A binder for this site has to cover greasy side chains while satisfying the polar groups among them. A helix presents leucines and a tyrosine alongside glutamates, and a neighboring strand offers backbone for hydrogen bonding. The target is a HicB-like antitoxin domain-containing protein from Candidatus Daviesbacteria.

Target sequence: MGAAGKEVYATLLTIILNLSQKSHAVAKNLWYTNSMIKKKLLKYTVIYTEEPEEGFTVTVPSLPGCVTYGKNLKEAEKMAKEAIELYLESLKAHEETIPEGNKSFIGSVDLEFPYANA

Starting design, a 94-residue minibinder: MIKVDIMVSKGGNFLLIRVARPGEEPVYFVFNKKIKKGFLERIYEKYKRRFETVYVPEMNLLEVTVRNEEELREVLEEVARRAGLPQLVEEVLQ

Backbone model:
């Protein structure tokens, strides 16, 4: 093979290697996705805040900006699940770390505070 | 360059906006609104020849790359208009 033939083979090999690297990345992502299809339970702490008129606002401490609403607790939970799933999909699309959602705790602090008569 | 992600939930009940400015952590906003079919496609068709766009229908994702805050506001205004979310622009750009 002449010099032109060597250059064609080198170019083809480079293309094949690039496709192989993409195939390995896709295969790794597909293999990881198949593991996720086996349904790992993810838990996220949520905070329900009762609204003055009706319903509940749901916030997710580990996912800043994830705020939802439902007219009752059942709807609020359903809406929260959909919103959380959307947020996690965005994190995955950008290969960002998915926060662990169950390391938060709800607690109370009692204190006496002087203020004016009611 | 500023990257704006626009995503719709599989149930169609949520719109997610992700804004990634150079040198800053991305900021996320989720809006509760029923989003009609074709929402992302129409925004894509409007901007595909003017801005760098990445449209991934399988993920209900459209990413638009803009040069500055004025272009960012323009894209957000179009998203807000089509979604029926008049508060969206001010919430994202606070």
């Amino acid at each position: 093979m002449g010099a032109a033939g060597k250059e064609v083979y080198a170019t083809l090999l480079t293309i094949i290697l690039n496709l192989s690297q993409k195939s390995h990345a896709v295969a790794k992502n597909l293999w990881y996705t198949n593991s996720m299809i086996k349904k790992k339970l993810l838990k996220y702490t949520v905070i329900y805040t009762e609204e003055p008129e009706e319903g509940f606002t749901v916030t997710v401490p580990s996912l800043p900006g994830c705020v939802t609403y439902g007219k009752n607790l059942k709807e609020a939970e359903k809406m929260a699940k959909e919103a959380i799933e959307l947020y996690l999909e965005s994190l995955k699309a950008h290969e960002e770390t998915i926060p662990e959602g169950n390391k938060s705790f709800i607690g109370s602090v009692d204190l006496e505070f002087p203020y004016a008569n009611a | 360059m500023i990257k704006v992600d626009i995503m719709v939930s599989k149930g169609g009940n949520f719109l997610l906006i992700r804004v990634a400015r150079p040198g800053e952590e991305p900021v996320y906003f989720v809006f509760n609104k029923k989003i009609k079919k074709g929402f992302l496609e129409r925004i894509y068709e409007k901007y595909k020849r003017r801005f760098e766009t990445v449209y991934v229908p399988e993920m209900n994702l459209l990413e638009v790359t803009v040069r500055n805050e004025e272009e960012l506001r323009e894209v957000l205004e179009e998203v807000a208009r089509r979604a029926g979310l008049p508060q969206l622009v001010e919430e994202v750009l606070q």

All structures and binding effects here come from computation rather than experiment. Each candidate mutates the binder and is compared with the running best, initially the starting design.

## Candidate 1

Problem: What happens with Gly11 to Tyr in a loop, Leu16 to Ser in strand 2 and Phe29 to Asp in strand 3?

Solution: The candidate is predicted to bind far worse, with no reliable placement. Gly11's backbone had hydrogen-bonded to target Glu82, while Phe29 only grazed the target. Leu16 had rested against target Leu86, Tyr87 and Ser90, so shrinking it may hurt, but the mutations cannot be separated.

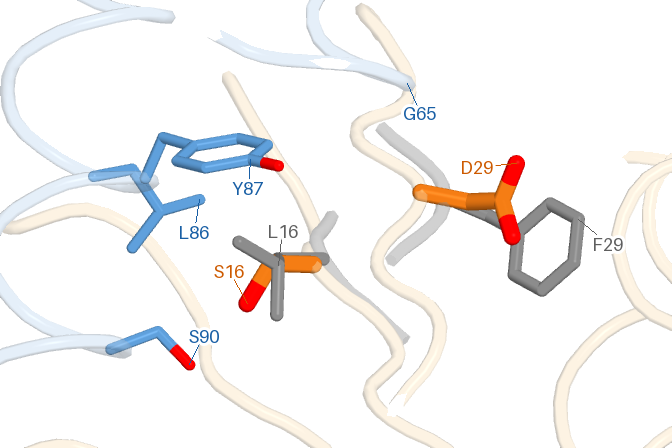
Leu16 to Ser and Phe29 to Asp near target Gly65, Leu86, Tyr87 and Ser90, with old side chains gray, new ones orange and target residues blue. Each close-up shows one of several predicted models, with close polar atoms joined by dashes; the discussion ignores those that don't recur across predictions.

## Candidate 2

Problem: How do Phe29 to Lys and Asn32 to His in strand 3 fare with the loop mutation Met59 to Leu?

Solution: Predicted affinity increases, and all three carry forward into the new running best. His32 keeps asparagine's hydrogen bond to the backbone of target Tyr69, adds one to Thr68 and packs against Tyr69 and Met79. Lys29 remains peripheral, position 59 trades target Ala93 for Trp31, and binder Lys10 gains a salt bridge to target Glu89. Histidine's polar ring plausibly helps, though its contribution is not isolated.

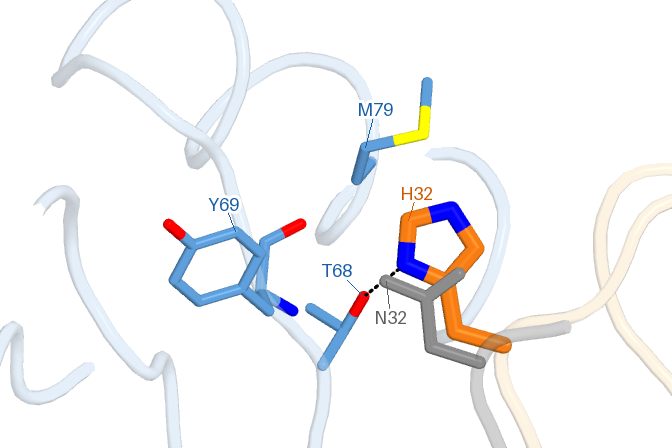
Asn32 to His beside target Thr68, Tyr69 and Met79.

## Candidate 3

Problem: Does the loop mutation Lys10 to Arg matter?

Solution: The prediction is essentially unchanged, so Lys10 stays. Either positive side chain forms the salt bridge to target Glu89.

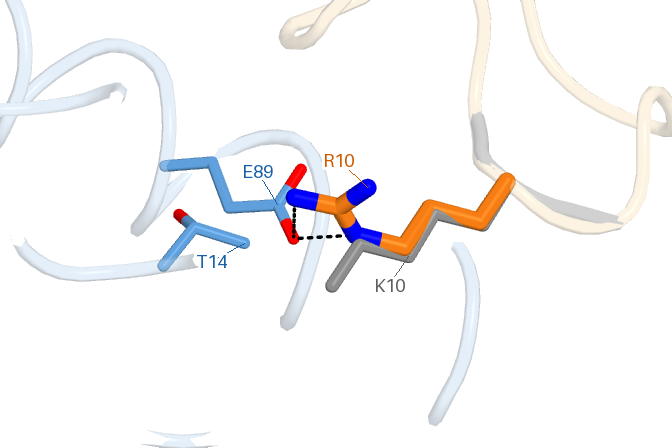
Lys10 to Arg near target Thr14 and Glu89, with the old binder overlaid on the new pose.

## Candidate 4

Problem: What about Arg18 to Gln in strand 2, with Tyr28 to Ala and Lys29 to Arg in strand 3?

Solution: The combination is computed to be strongly unfavorable, and its pose is uncertain. Arg18 had held target His94 and formed a salt bridge with Glu96. Tyr28 had covered target Tyr87 and Leu91 and hydrogen-bonded to Glu96. Losing both partners of that glutamate is a possible cause.

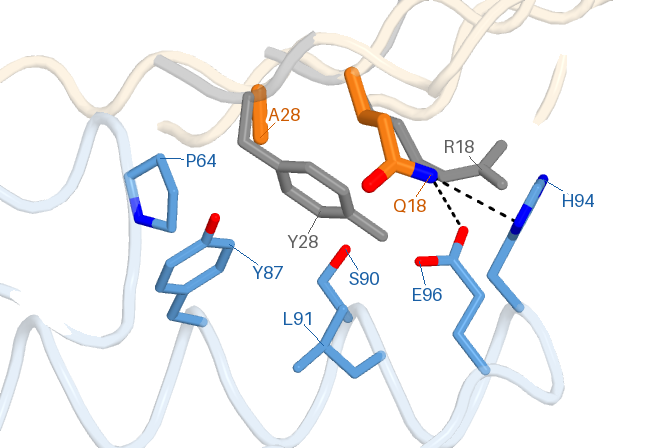
Tyr28 to Ala and Arg18 to Gln near target Tyr87, Leu91, His94 and Glu96.

## Candidate 5

Problem: What does Leu15 to Thr do in strand 2?

Solution: It comes out level in the prediction and is not kept. Both residues only brush target Leu86. Binder Lys10's salt bridge and Asp5's packing against target His94 disappear without apparent cost.

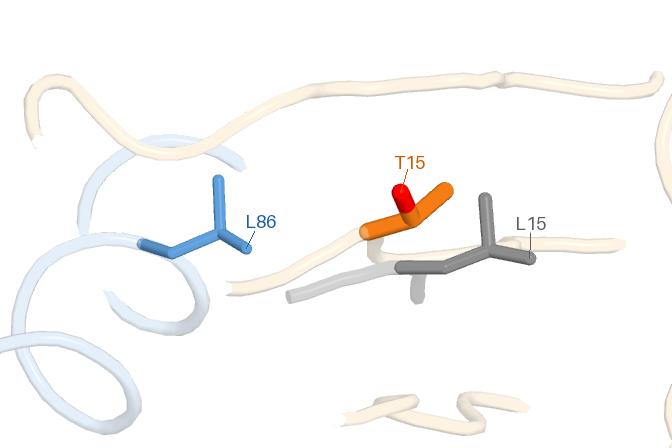
Leu15 to Thr beside target Leu86.

## Candidate 6

Problem: How does Arg18 to Leu fare on its own?

Solution: Predicted affinity decreases sharply, and no dependable pose emerges. Leucine can neither hydrogen-bond to target His94 nor pair with Glu96, suggesting that this spot needs arginine's reach and charge.

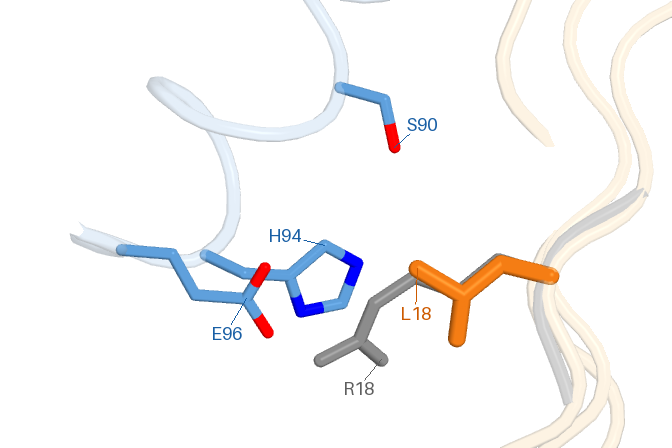
Arg18 to Leu near target Ser90, His94 and Glu96, overlaid on the earlier pose.

## Candidate 7

Problem: What follows from Tyr28 to Asn?

Solution: The candidate is about as likely to bind, by the model, and Tyr28 stays. Asparagine still meets target Tyr87 but loses Leu91 and the hydrogen bond to Glu96. Tyrosine's extra contacts apparently add little.

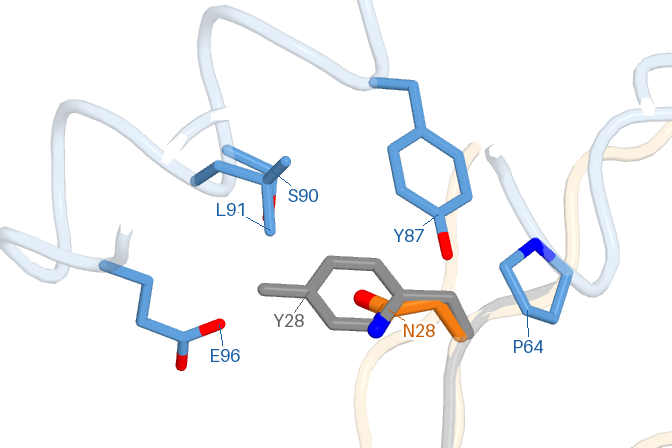
Tyr28 to Asn near target Tyr87, Leu91 and Glu96.

## Candidate 8

Problem: Does Leu61 to Ala in strand 5 make a difference?

Solution: Computed binding hardly moves, and the running best stands. A glancing contact with target Ala93 goes, as do binder Lys10's salt bridge and Arg18's hydrogen bond to target His94. None seems essential.

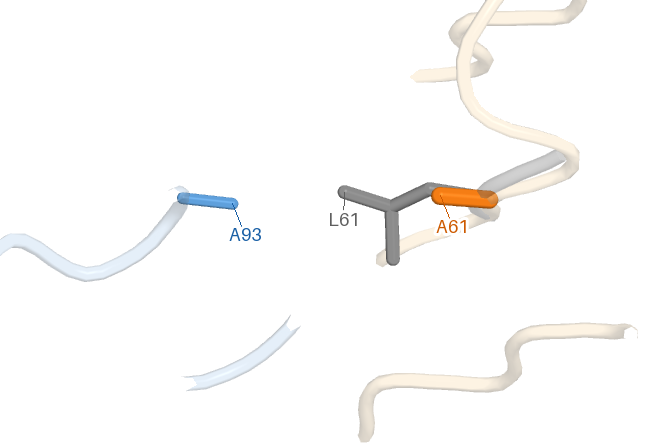
Leu61 to Ala near target Ala93.

## Candidate 9

Problem: What is the effect of the loop mutation Ser9 to Pro?

Solution: It comes out far behind in the prediction. Proline still touches target Leu86 but cannot replace serine's hydrogen bond to Glu82. The pose shifts, binder Gly11 and Gly12 lose their backbone bonds to that glutamate, and Lys10 loses its salt bridge. Proline's rigid ring may distort the loop.

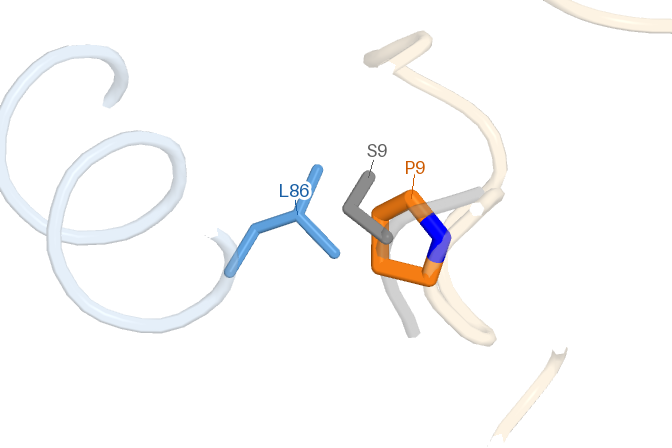
Ser9 to Pro beside target Leu86, with the old binder overlaid on the new pose.

## Candidate 10

Problem: How does Tyr28 to Trp compare?

Solution: The mutation is computed to be neutral and is set aside. Tryptophan packs against target Tyr87, Leu91 and Glu96, and hydrogen-bonds to Ser90 instead of Glu96. A bigger ring seems to offer no advantage.

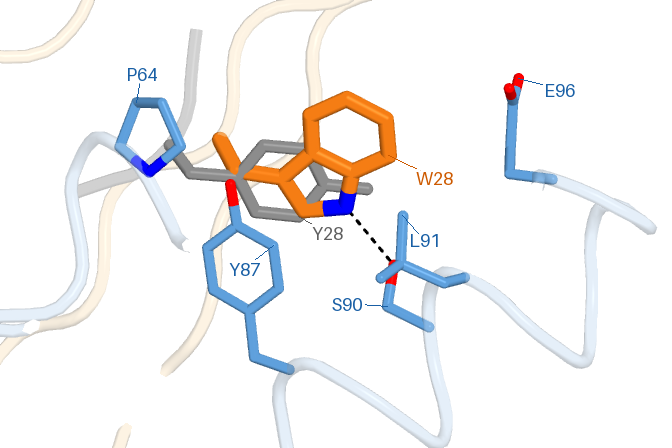
Tyr28 to Trp among target Tyr87, Ser90, Leu91 and Glu96.

## Candidate 11

Problem: What comes of combining Ser9 to Val, Tyr28 to His and Leu59 to Tyr?

Solution: The candidate is much less likely to bind, by the model, and cannot be placed with confidence. Valine lacks the hydroxyl that bonded to target Glu82, echoing the proline result. Changes to the packing at binder positions 28 and 59 could also contribute.

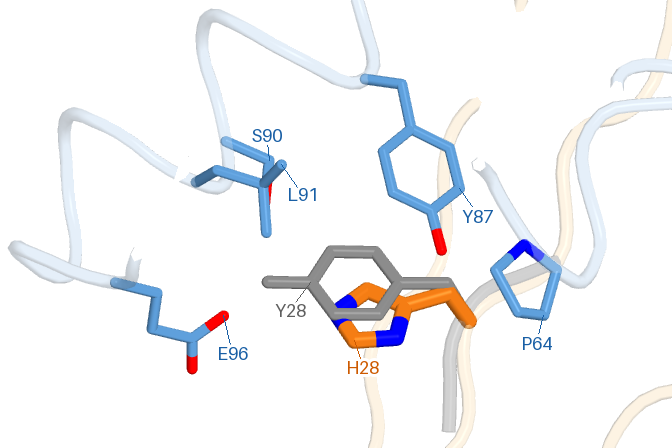
Tyr28 to His near target Tyr87, Leu91 and Glu96, overlaid on the earlier pose.

## Candidate 12

Problem: What does Met7 to Leu do in strand 1?

Solution: The design is predicted to bind far worse, with no trustworthy pose. Methionine had lain across target Leu86, Glu89 and Ser90. Leucine is also hydrophobic, but shorter and branched, so shape probably matters here.

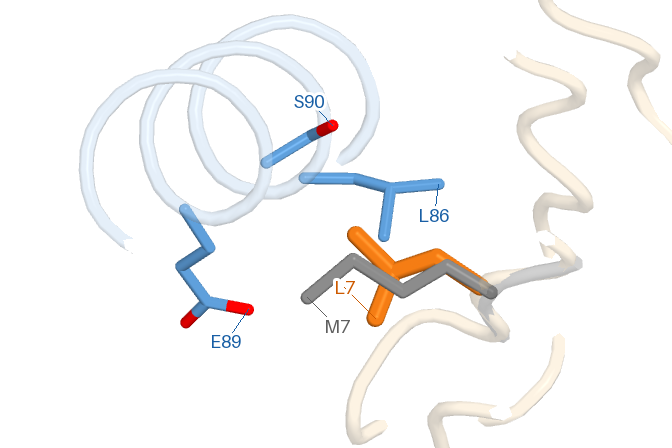
Met7 to Leu near target Leu86, Glu89 and Ser90, overlaid on the earlier pose.

## Candidate 13

Problem: What happens with Tyr28 to Arg?

Solution: Predicted affinity increases greatly, making this the running best. Arginine keeps the packing against target Tyr87 and Leu91, packs on Ser90 and hydrogen-bonds to its side chain and backbone. A salt bridge replaces the hydrogen bond to target Glu96, while binder Arg18 loses its hydrogen bond to target His94. A long hydrocarbon stem with a charged tip seems to suit this mixed surface better than the neutral residues tried.

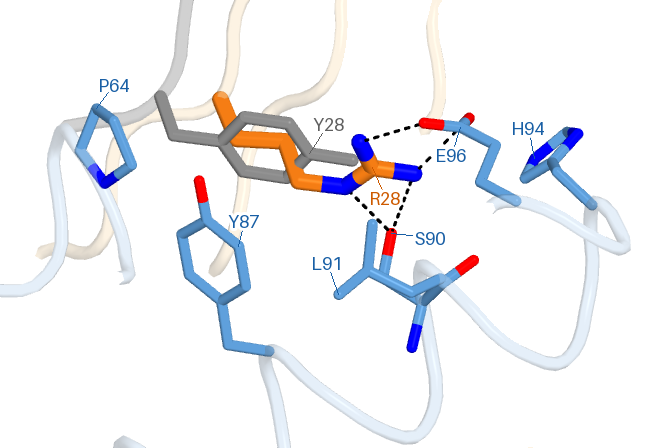
Tyr28 to Arg among target Tyr87, Ser90, Leu91 and Glu96.

## Candidate 14

Problem: How does Arg28 to Ile fare?

Solution: It comes out behind in the prediction, so Arg28 stays. Isoleucine reaches only target Tyr87, giving up Ser90, Leu91 and Glu96. Binder Arg18 regains its hydrogen bond to target His94, apparently too little to compensate.

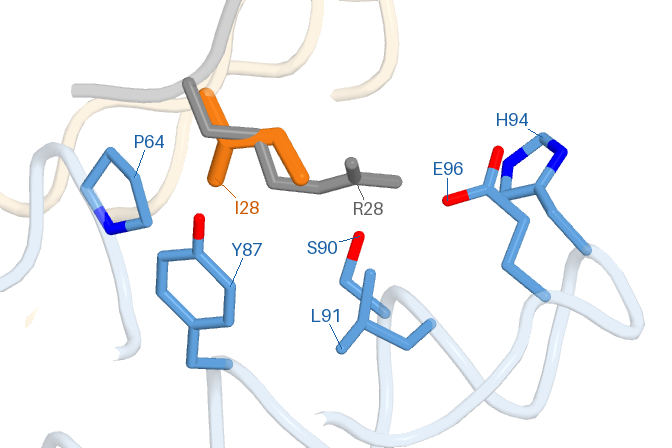
Arg28 to Ile near target Tyr87, Ser90, Leu91 and Glu96.

## Candidate 15

Problem: Does the loop mutation Glu58 to Lys change anything?

Solution: Predicted affinity holds steady, and Glu58 remains. Neither residue makes lasting contact with the target, which likely explains why reversing the charge matters so little.

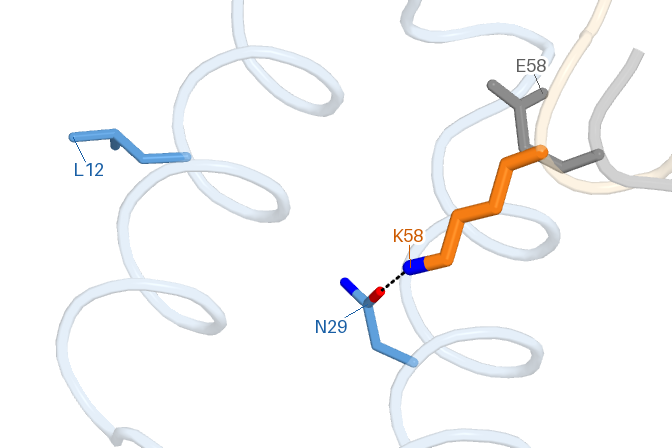
Glu58 to Lys with target Leu12 and Asn29.

## Candidate 16

Problem: What is the result of Phe14 to His in strand 2?

Solution: The mutation is computed to be favorable and joins the running best. Histidine preserves packing against target Met79, Glu82 and Ala83 and adds hydrogen bonds to Thr68, Glu82 and the backbone of Met79. Binder His32 now packs against target Thr68 too. Satisfying these polar groups seems to outweigh the loss of binder Asp5's packing and the Gly11 and Gly12 backbone bonds.

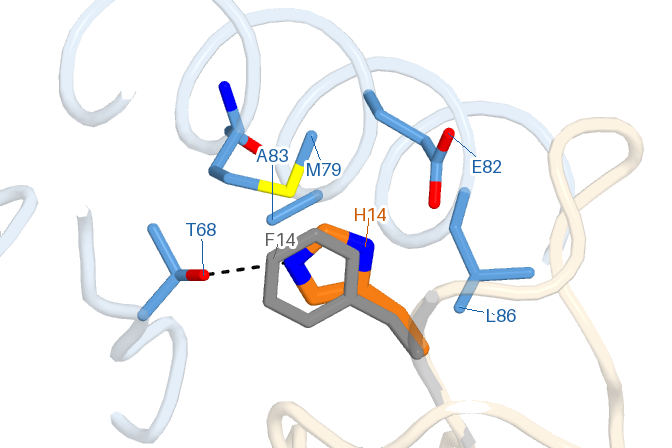
Phe14 to His among target Thr68, Met79, Glu82 and Ala83.

## Candidate 17

Problem: What do Val56 to Ile in strand 4, Leu59 to Met in a loop and Arg82 to Glu in the binder's helix 2 do together?

Solution: The prediction is about the same, and none is kept. Position 56 loses a faint contact with target His24, position 59 skims target Ala93 either way, and binder position 82 stays out of steady contact.

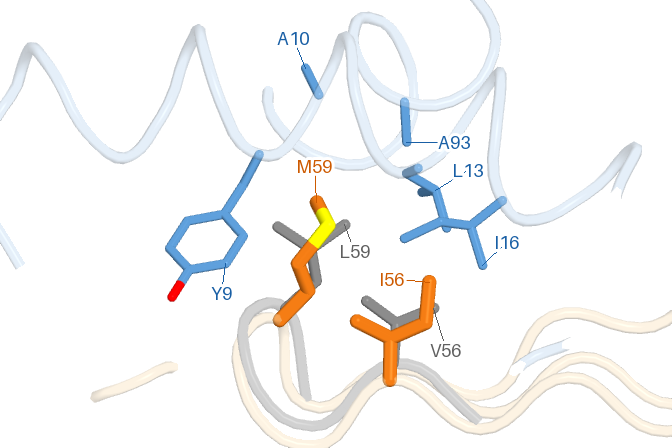
Leu59 to Met and Val56 to Ile near target Tyr9, Ala10, Leu13, Ile16 and Ala93, with the old binder overlaid on the new pose.

## What the target wants

Candidate 16 is the best overall, predicted to bind far better than the start, with a confidently modelled interface. It carries Phe14 to His, Tyr28 to Arg, Phe29 to Lys, Asn32 to His and Met59 to Leu.

Final design: MIKVDIMVSKGGNHLLIRVARPGEEPVRKVFHKKIKKGFLERIYEKYKRRFETVYVPELNLLEVTVRNEEELREVLEEVARRAGLPQLVEEVLQ

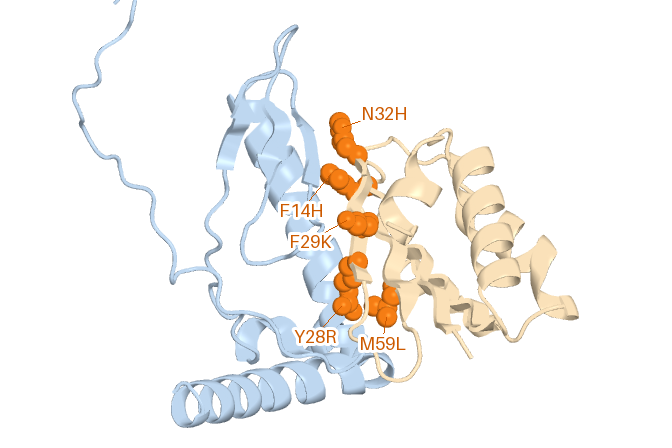
The final complex, with the target pale blue, the binder pale orange and side chains that differ from the start as orange spheres.

The predictions favor a hydrophobic center flanked by polar residues that also pack. In the center, binder Met7 and Leu16 cover target Leu86 and Ser90. At one end, binder Arg18 and Arg28 supply long, positive side chains for target Glu96. At the other, binder Ser9, Asn13 and His14 hydrogen-bond to target Glu82. Along the target's strand edge, binder Val30 pairs backbones with target Gly65, and binder His32 sets a ring against target Thr68 and Tyr69.

The predictions argue against replacing either arginine with a hydrophobic residue, putting proline at position 9 or swapping Met7 for branched leucine. Shrinking Leu16 is suspect too, though tested only in combination. The mutations tried at binder positions 10, 15, 56, 58, 61 and 82 make little computed difference.